Edits to a minibinder against a DUF4878 domain-containing protein

The target, from Profundicola chukchiensis: MLKKSLFIGCLSLLIYSCSSPKNVAQEFLEAMNSSQFETAMSLVTEDSQGVLYSIINQQTSEIPPVKVEVKACADLDNSNEAVTCLYVISNDVGENFEKRIKLIKENNQWKVDLTDL

The starting binder: SSSLSPEEREELRESARRLLQELFMSYLFGVPGSFRFEGDRLILPDGRVFPFEVVEAFVEFMRNQPNFARGLVRYFFPEEEQEEFERLIEEVQ

A model of the two together, with the target as the first chain:
Amino acid sequence: MLKKSLFIGCLSLLIYSCSSPKNVAQEFLEAMNSSQFETAMSLVTEDSQGVLYSIINQQTSEIPPVKVEVKACADLDNSNEAVTCLYVISNDVGENFEKRIKLIKENNQWKVDLTDL
Amino acid sequence: SSSLSPEEREELRESARRLLQELFMSYLFGVPGSFRFEGDRLILPDGRVFPFEVVEAFVEFMRNQPNFARGLVRYFFPEEEQEEFERLIEEVQ
């Protein structure tokens, strides 16, 4: 009884802290697109936070909101330490553009890496 | 030794920050398009103009983030203009 409860508790902590790279990329892009910059900051690597803070501190954007969908992520070297995710943006005139975003593991969590575009 | 006042230098820094934000947001969500130089000016796809001093301030602002700066430059500028930025980025290192 007590061992089962302890195991369930530990598993819940692991699941809570392990979002997929696809979900992290989606959340980051949606946060940036909707000016939720505190959320976006929490989803990038520590080294990327300095970059992002410099960018978003003014909170001005001329880019209209778009629809964003992350399609897939690829583990480039089968290391489970770095992926590139493909996403599509759609503007209000129906144009679609494919783009890529890189994520790496930091403290066993997937984070967006902005330090080497 | 500079001909710019402290207030003019701060205005250049603010303009460089705005340029950086425009470039990065366009990188994430914009259409692929050409930023272009016309003489000593950088022209955005929407027609806004930044003088070359703002571009230099942008490179100086990003001195601790050279790979990020290179990534933006490679994305937005034609190859023949990229060499000038690469020299600027290396000079601030």

All structures and outcomes here are computed predictions, and none has been confirmed by experiment.

1. The first variant has tyrosine in place of Arg48, a binder strand residue that only grazes the target's Glu62. Our model estimates that the edit does not change binding. Tyr48 finds no lasting partner, although the binder's Phe29 gains contact with the target's Ile89. The arginine's charge apparently contributes little, and it stays.

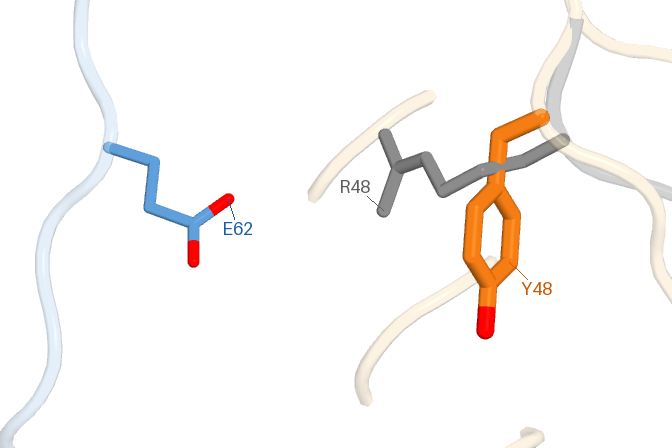
Tyrosine in place of Arg48 near the target's Glu62, with the old side chain gray, the new one orange and target residues blue. In every panel, a dashed line is a polar contact in that particular model; the text counts only contacts that most of the models share.

2. Isoleucine goes in place of Val31, a binder loop residue resting on the target's Phe97. With this edit, the binder is predicted to hold the target about as before. Ile31 meets the same ring, and its extra carbon seems to add nothing useful. Valine is retained.

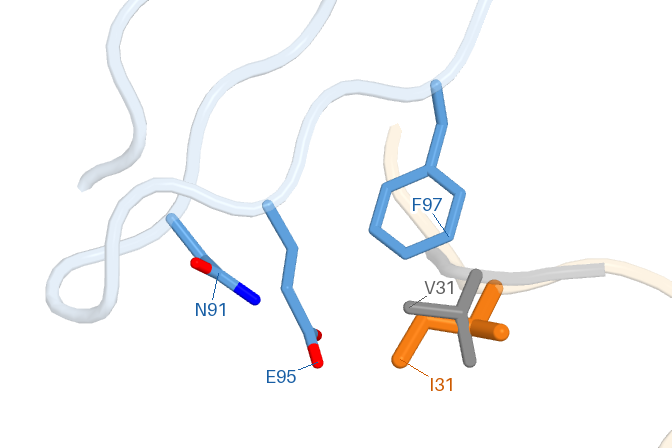
Isoleucine in place of Val31, with the target's Asn91, Glu95 and Phe97.

3. This variant combines proline in place of Val31, beside the target's Phe97, with methionine in place of Arg48, at the fringe near Glu62. Placed in the best design so far, the pair shifts predicted binding favorably, and both edits are carried forward. Pro31 keeps the Phe97 contact, while Met48 has no steady partner. The binder's Phe29 and Phe68 gain the target's Ile89 and Leu114, respectively. Proline may stiffen the loop while offering a ring to Phe97, but neither edit can be credited separately.

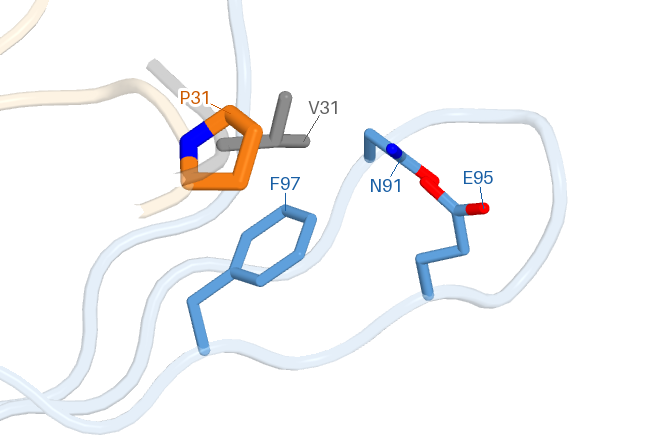
Proline in place of Val31, with the target's Asn91, Glu95 and Phe97.

4. In the binder's third helix, serine goes in place of Asn67 and tyrosine in place of Phe68. Asn67 lies against the target's Asp116, while Phe68 touches Val51, Leu114 and Leu117 and shares a backbone hydrogen bond with Thr115. Our model estimates that the pair diminishes binding, so it is dropped. Ser67 merely brushes Thr115, and Tyr68 trades Leu114 for Ile55 and loses the hydrogen bond. The shortened side chain, or a hydroxyl among nonpolar groups, could be responsible.

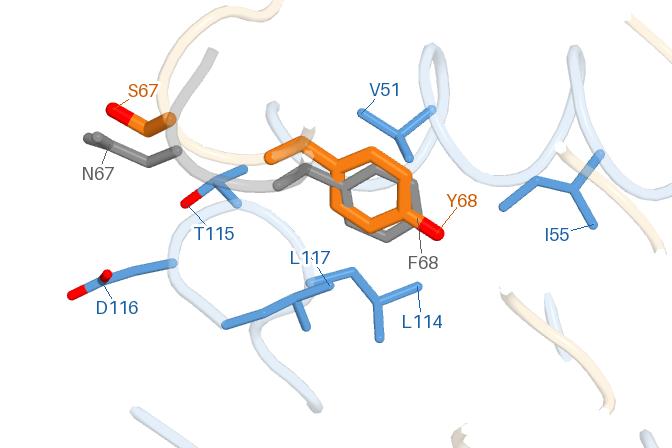
Serine in place of Asn67 and tyrosine in place of Phe68, with the target's Val51, Ile55 and Leu114 through Leu117.

5. Tryptophan goes in place of Phe29, which extends from the binder's first helix among the target's Leu29, Met32, Asn33, Val66, Val68 and Ile89. The resulting binder is predicted to bind more loosely, and phenylalanine stays. Trp29 exchanges Val68 for Ile63, and the binder's Gln21 gains a hydrogen bond to the backbone of the target's Gln58. However, the binder's Phe24, Leu28 and Phe68 lose the target's Met32, Phe28 and Leu114, respectively. The larger ring probably unseats its neighbors.

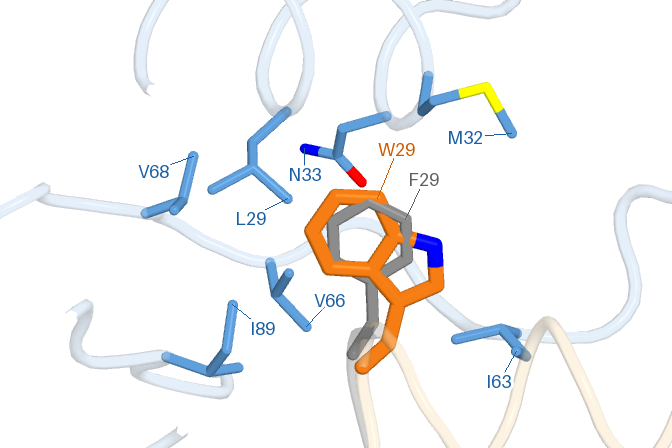
Tryptophan in place of Phe29, with the target's Leu29, Met32, Asn33, Ile63, Val66, Val68 and Ile89.

6. Arginine goes in place of Tyr27, a first-helix residue that leans on the target's Leu117 and makes a backbone hydrogen bond with Lys99. In the best design so far, this edit shifts predicted binding sharply for the worse and is discarded. The model cannot place the binder reliably, so the new contacts are unknown. Losing an aromatic surface and bringing positive charge near the target's Lys99 and Arg100 are both plausible costs.

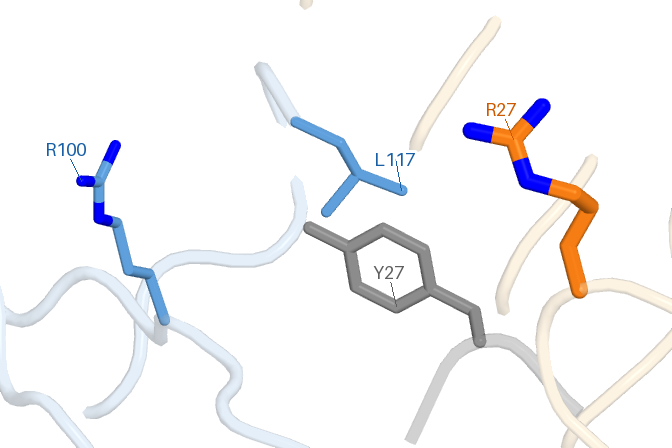
Arginine in place of Tyr27, overlaid on the earlier design's pose, with the target's Arg100 and Leu117.

7. Tyrosine goes in place of Phe61, which rests on the target's Ser54 from the binder's second helix. Our model estimates essentially no change in binding. Tyr61 only skims Ser54, suggesting that close packing here matters little. The edit is not kept.

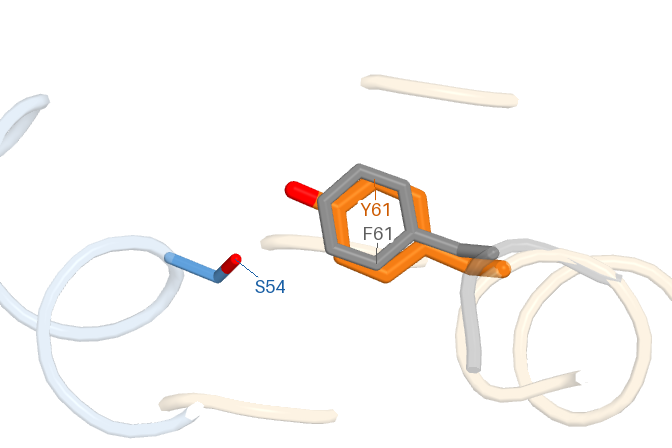
Tyrosine in place of Phe61, beside the target's Ser54.

8. Phenylalanine goes in place of Leu28, a first-helix residue touching the target's Phe28 and Met32, with a backbone hydrogen bond to Tyr87. This variant is expected to bind more loosely, so leucine remains. The hydrogen bond survives, but the new ring lies against the target's Ile101 and Leu114 instead, and the binder's Phe68 loses Leu114. The site seems to select for shape as well as nonpolar character.

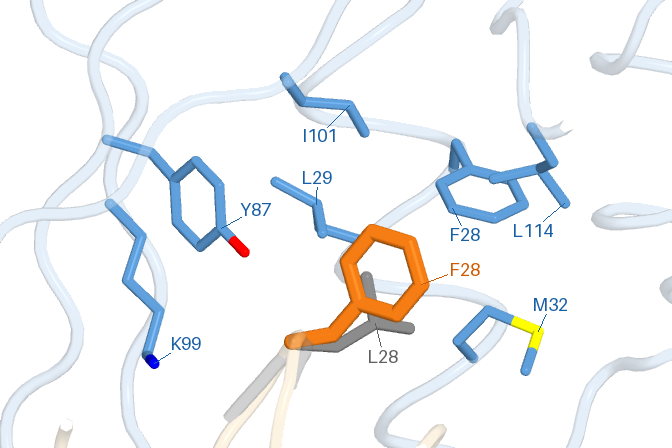
Phenylalanine in place of Leu28, with the target's Phe28, Met32, Tyr87, Ile101 and Leu114.

9. Isoleucine goes in place of Met25, which spans the target's Met32 and Ile63, and leucine in place of Pro31, which meets Phe97. Together they shift predicted binding strongly for the worse, and neither is kept. Ile25 reaches only Ile63, Leu31 has no stable contact, and the binder's Phe29 loses the target's Ile89. The branched isoleucine may lack methionine's reach, or leucine may sit poorly in the loop; the variant cannot separate these effects.

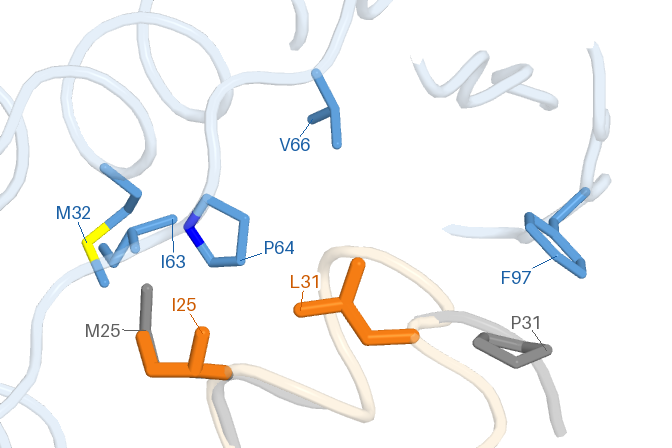
Isoleucine in place of Met25 and leucine in place of Pro31, with the target's Met32, Ile63 and Phe97.

10. Leucine goes in place of Phe76, a residue of the binder's third helix with no steady target contact. Our model estimates that the edit greatly boosts binding, and the variant becomes the best design so far. Leu76 also stays clear of the target. The binder's Tyr75 now packs against the target's Lys99, while the binder's Gly30 loses its backbone hydrogen bond to that lysine. These changes hardly explain so large a gain, which may arise from packing within the binder.

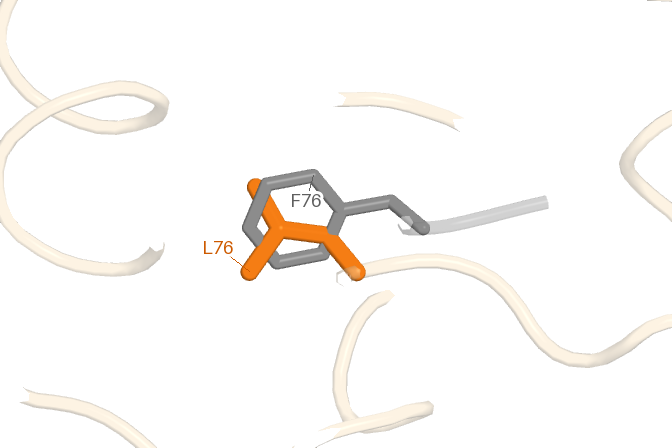
Leucine in place of Phe76, with no target residue near enough to be drawn.

11. Phenylalanine goes in place of both Gln21 and Gln65. In the binder's first helix, Gln21 touches the target's Ile55 and hydrogen bonds to its backbone; Gln65, in a loop, touches Val51. The binder is then predicted to bind about as before, and both glutamines stay. Phe21 meets the target's Phe37, Ile55, Gln59 and Ser61, and Phe65 meets Gly50 and Val51. The added packing may simply offset the lost hydrogen bond.

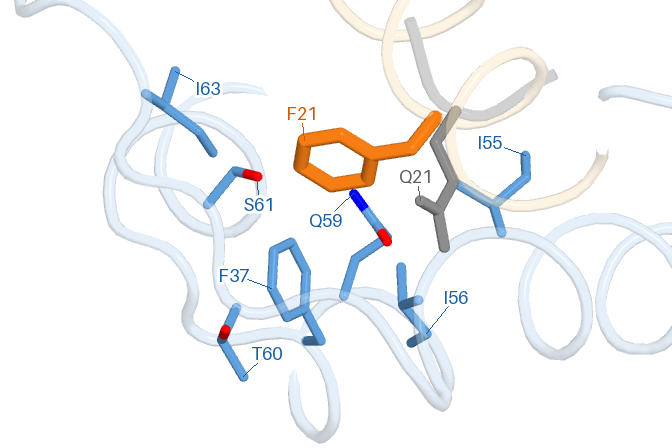
Phenylalanine in place of Gln21, with the target's Phe37, Ile55, Gln59 and Ser61.

12. Histidine goes in place of Phe61, beside the target's Ser54, and arginine in place of Leu72, which packs against Leu117 from the binder's third helix. The pair moves predicted binding far in the unfavorable direction and is dropped. His61 has no lasting contact, and Arg72 replaces packing with a backbone hydrogen bond to Leu117. Contacts shift elsewhere too, with the binder's Gln65, Asn67 and Phe68 losing the target's Val51, Asp116 and Leu114, respectively. A charge at a nonpolar contact is a likely cause, though histidine may contribute.

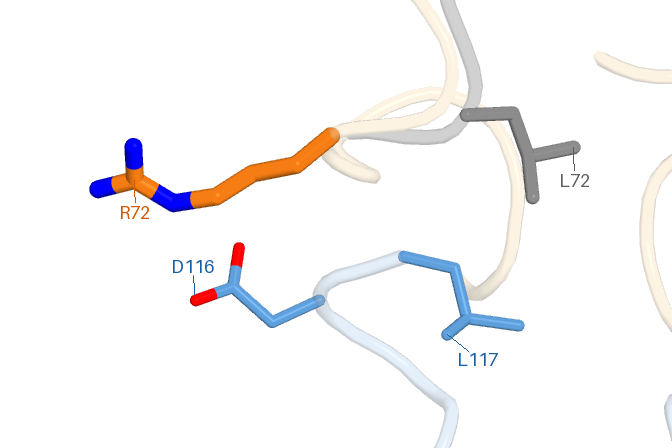
Arginine in place of Leu72, with the old binder overlaid on the new pose, near the target's Asp116 and Leu117.

13. Phenylalanine in place of Gln21, the partner of the target's Ile55, is paired with arginine in place of Asn67, which touches Asp116. Our model estimates that binding is greatly diminished, and the pair is discarded. No trustworthy binding arrangement emerges. Since Phe21 is tolerated in variant 11, suspicion falls on Arg67, even though its charge would seem to complement Asp116.

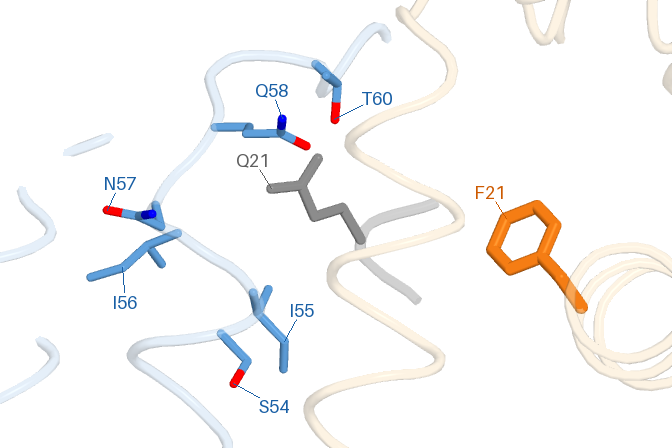
Phenylalanine in place of Gln21, overlaid on the earlier design's pose, with the target's Ser54 through Gln58 and Thr60.

14. Tyrosine goes in place of Phe24, which lies against the target's Met32, Ile55 and Leu114, and valine in place of Leu28, which touches Met32 and bonds to Tyr87. This binder is predicted to bind much more loosely, so neither edit is adopted. Tyr24 keeps the same partners. Val28 retains the backbone hydrogen bond but loses Met32, and the binder's Phe29 loses the target's Leu29. A buried hydroxyl, a gap left by the shorter valine, or both could account for the loss.

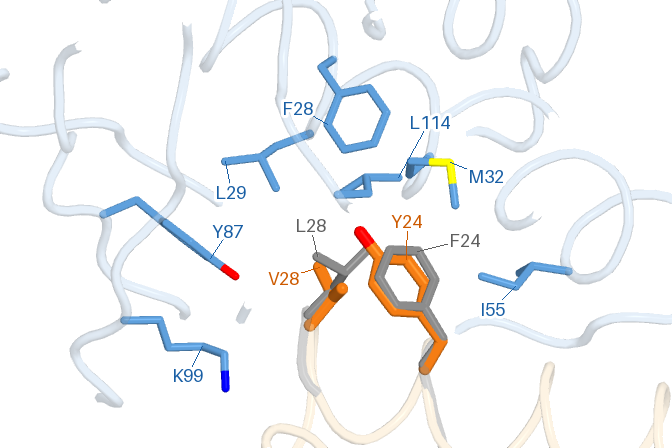
Tyrosine in place of Phe24 and valine in place of Leu28, with the target's Met32, Ile55, Tyr87 and Leu114.

15. Phenylalanine in place of Gln21 now appears alone, replacing the residue that packs and hydrogen bonds with the target's Ile55. In the best design so far, it leaves predicted binding about where it was, and glutamine stays. Phe21 touches the target's Ile55 and Ile63, and the binder's Arg17 gains the target's Gln58. This tolerance further implicates Arg67, alone or in combination, in variant 13.

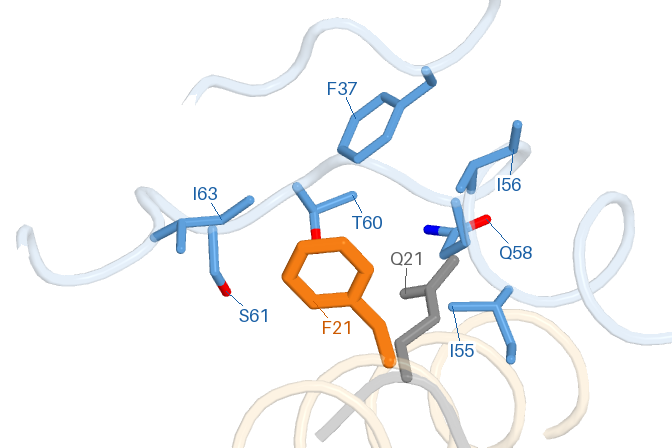
Phenylalanine in place of Gln21, with the target's Ile55, Gln58 and Ile63.

16. In the binder's first helix, tyrosine goes in place of Leu20, which rests on the target's Ser54 and Ile55, and aspartate in place of Glu22, which grazes Glu62. Our model estimates a steep loss of binding, and both edits are dropped. The binder's placement becomes too uncertain to read contacts. Tyrosine may crowd the target's helix, and aspartate generally supports a helix less well than glutamate, but neither explanation is tested separately.

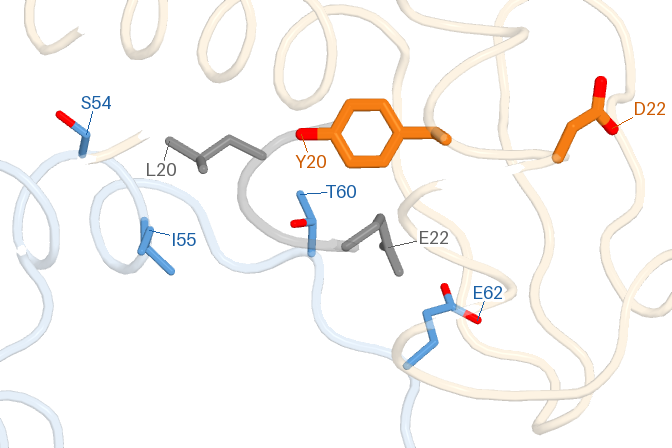
Tyrosine in place of Leu20 and aspartate in place of Glu22, overlaid on the earlier design's pose, with the target's Ser54, Ile55, Thr60 and Glu62.

The best design overall is variant 10, carrying Pro31, Met48 and Leu76. It has a confidently modelled interface and is predicted to bind far better than the start.

Its sequence: SSSLSPEEREELRESARRLLQELFMSYLFGPPGSFRFEGDRLILPDGMVFPFEVVEAFVEFMRNQPNFARGLVRYLFPEEEQEEFERLIEEVQ

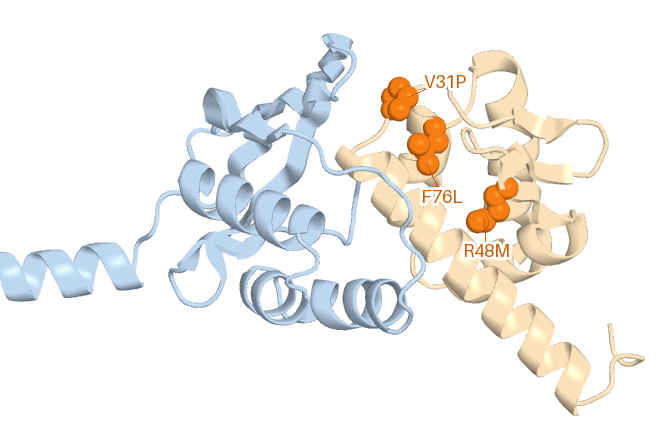
The final complex, with the target pale blue, the binder pale orange and side chains that differ from the start as orange spheres.

For this target, the predictions favor a closely fitted, mostly nonpolar surface. The binder's first helix supplies Leu20, Phe24, Met25, Leu28 and Phe29 to the patch around the target's Met32 and Ile55, with phenylalanine preferred to tryptophan at 29 and leucine to phenylalanine at 28. The binder's Tyr27, Phe68 and Leu72 cover the target's Leu117, while its Pro31 and Pro32 meet the target's Phe97. Away from the contact surface, leucine is strongly favored over phenylalanine at binder position 76. Positions 21, 48 and 65 appear permissive, and 61 accepts tyrosine.

The predictions argue against arginine at binder position 27 and, on evidence from paired edits only, at 67 and 72. With the same caution, they disfavor tyrosine at 20, 24 and 68 and side chains of shorter reach at 25 and 28.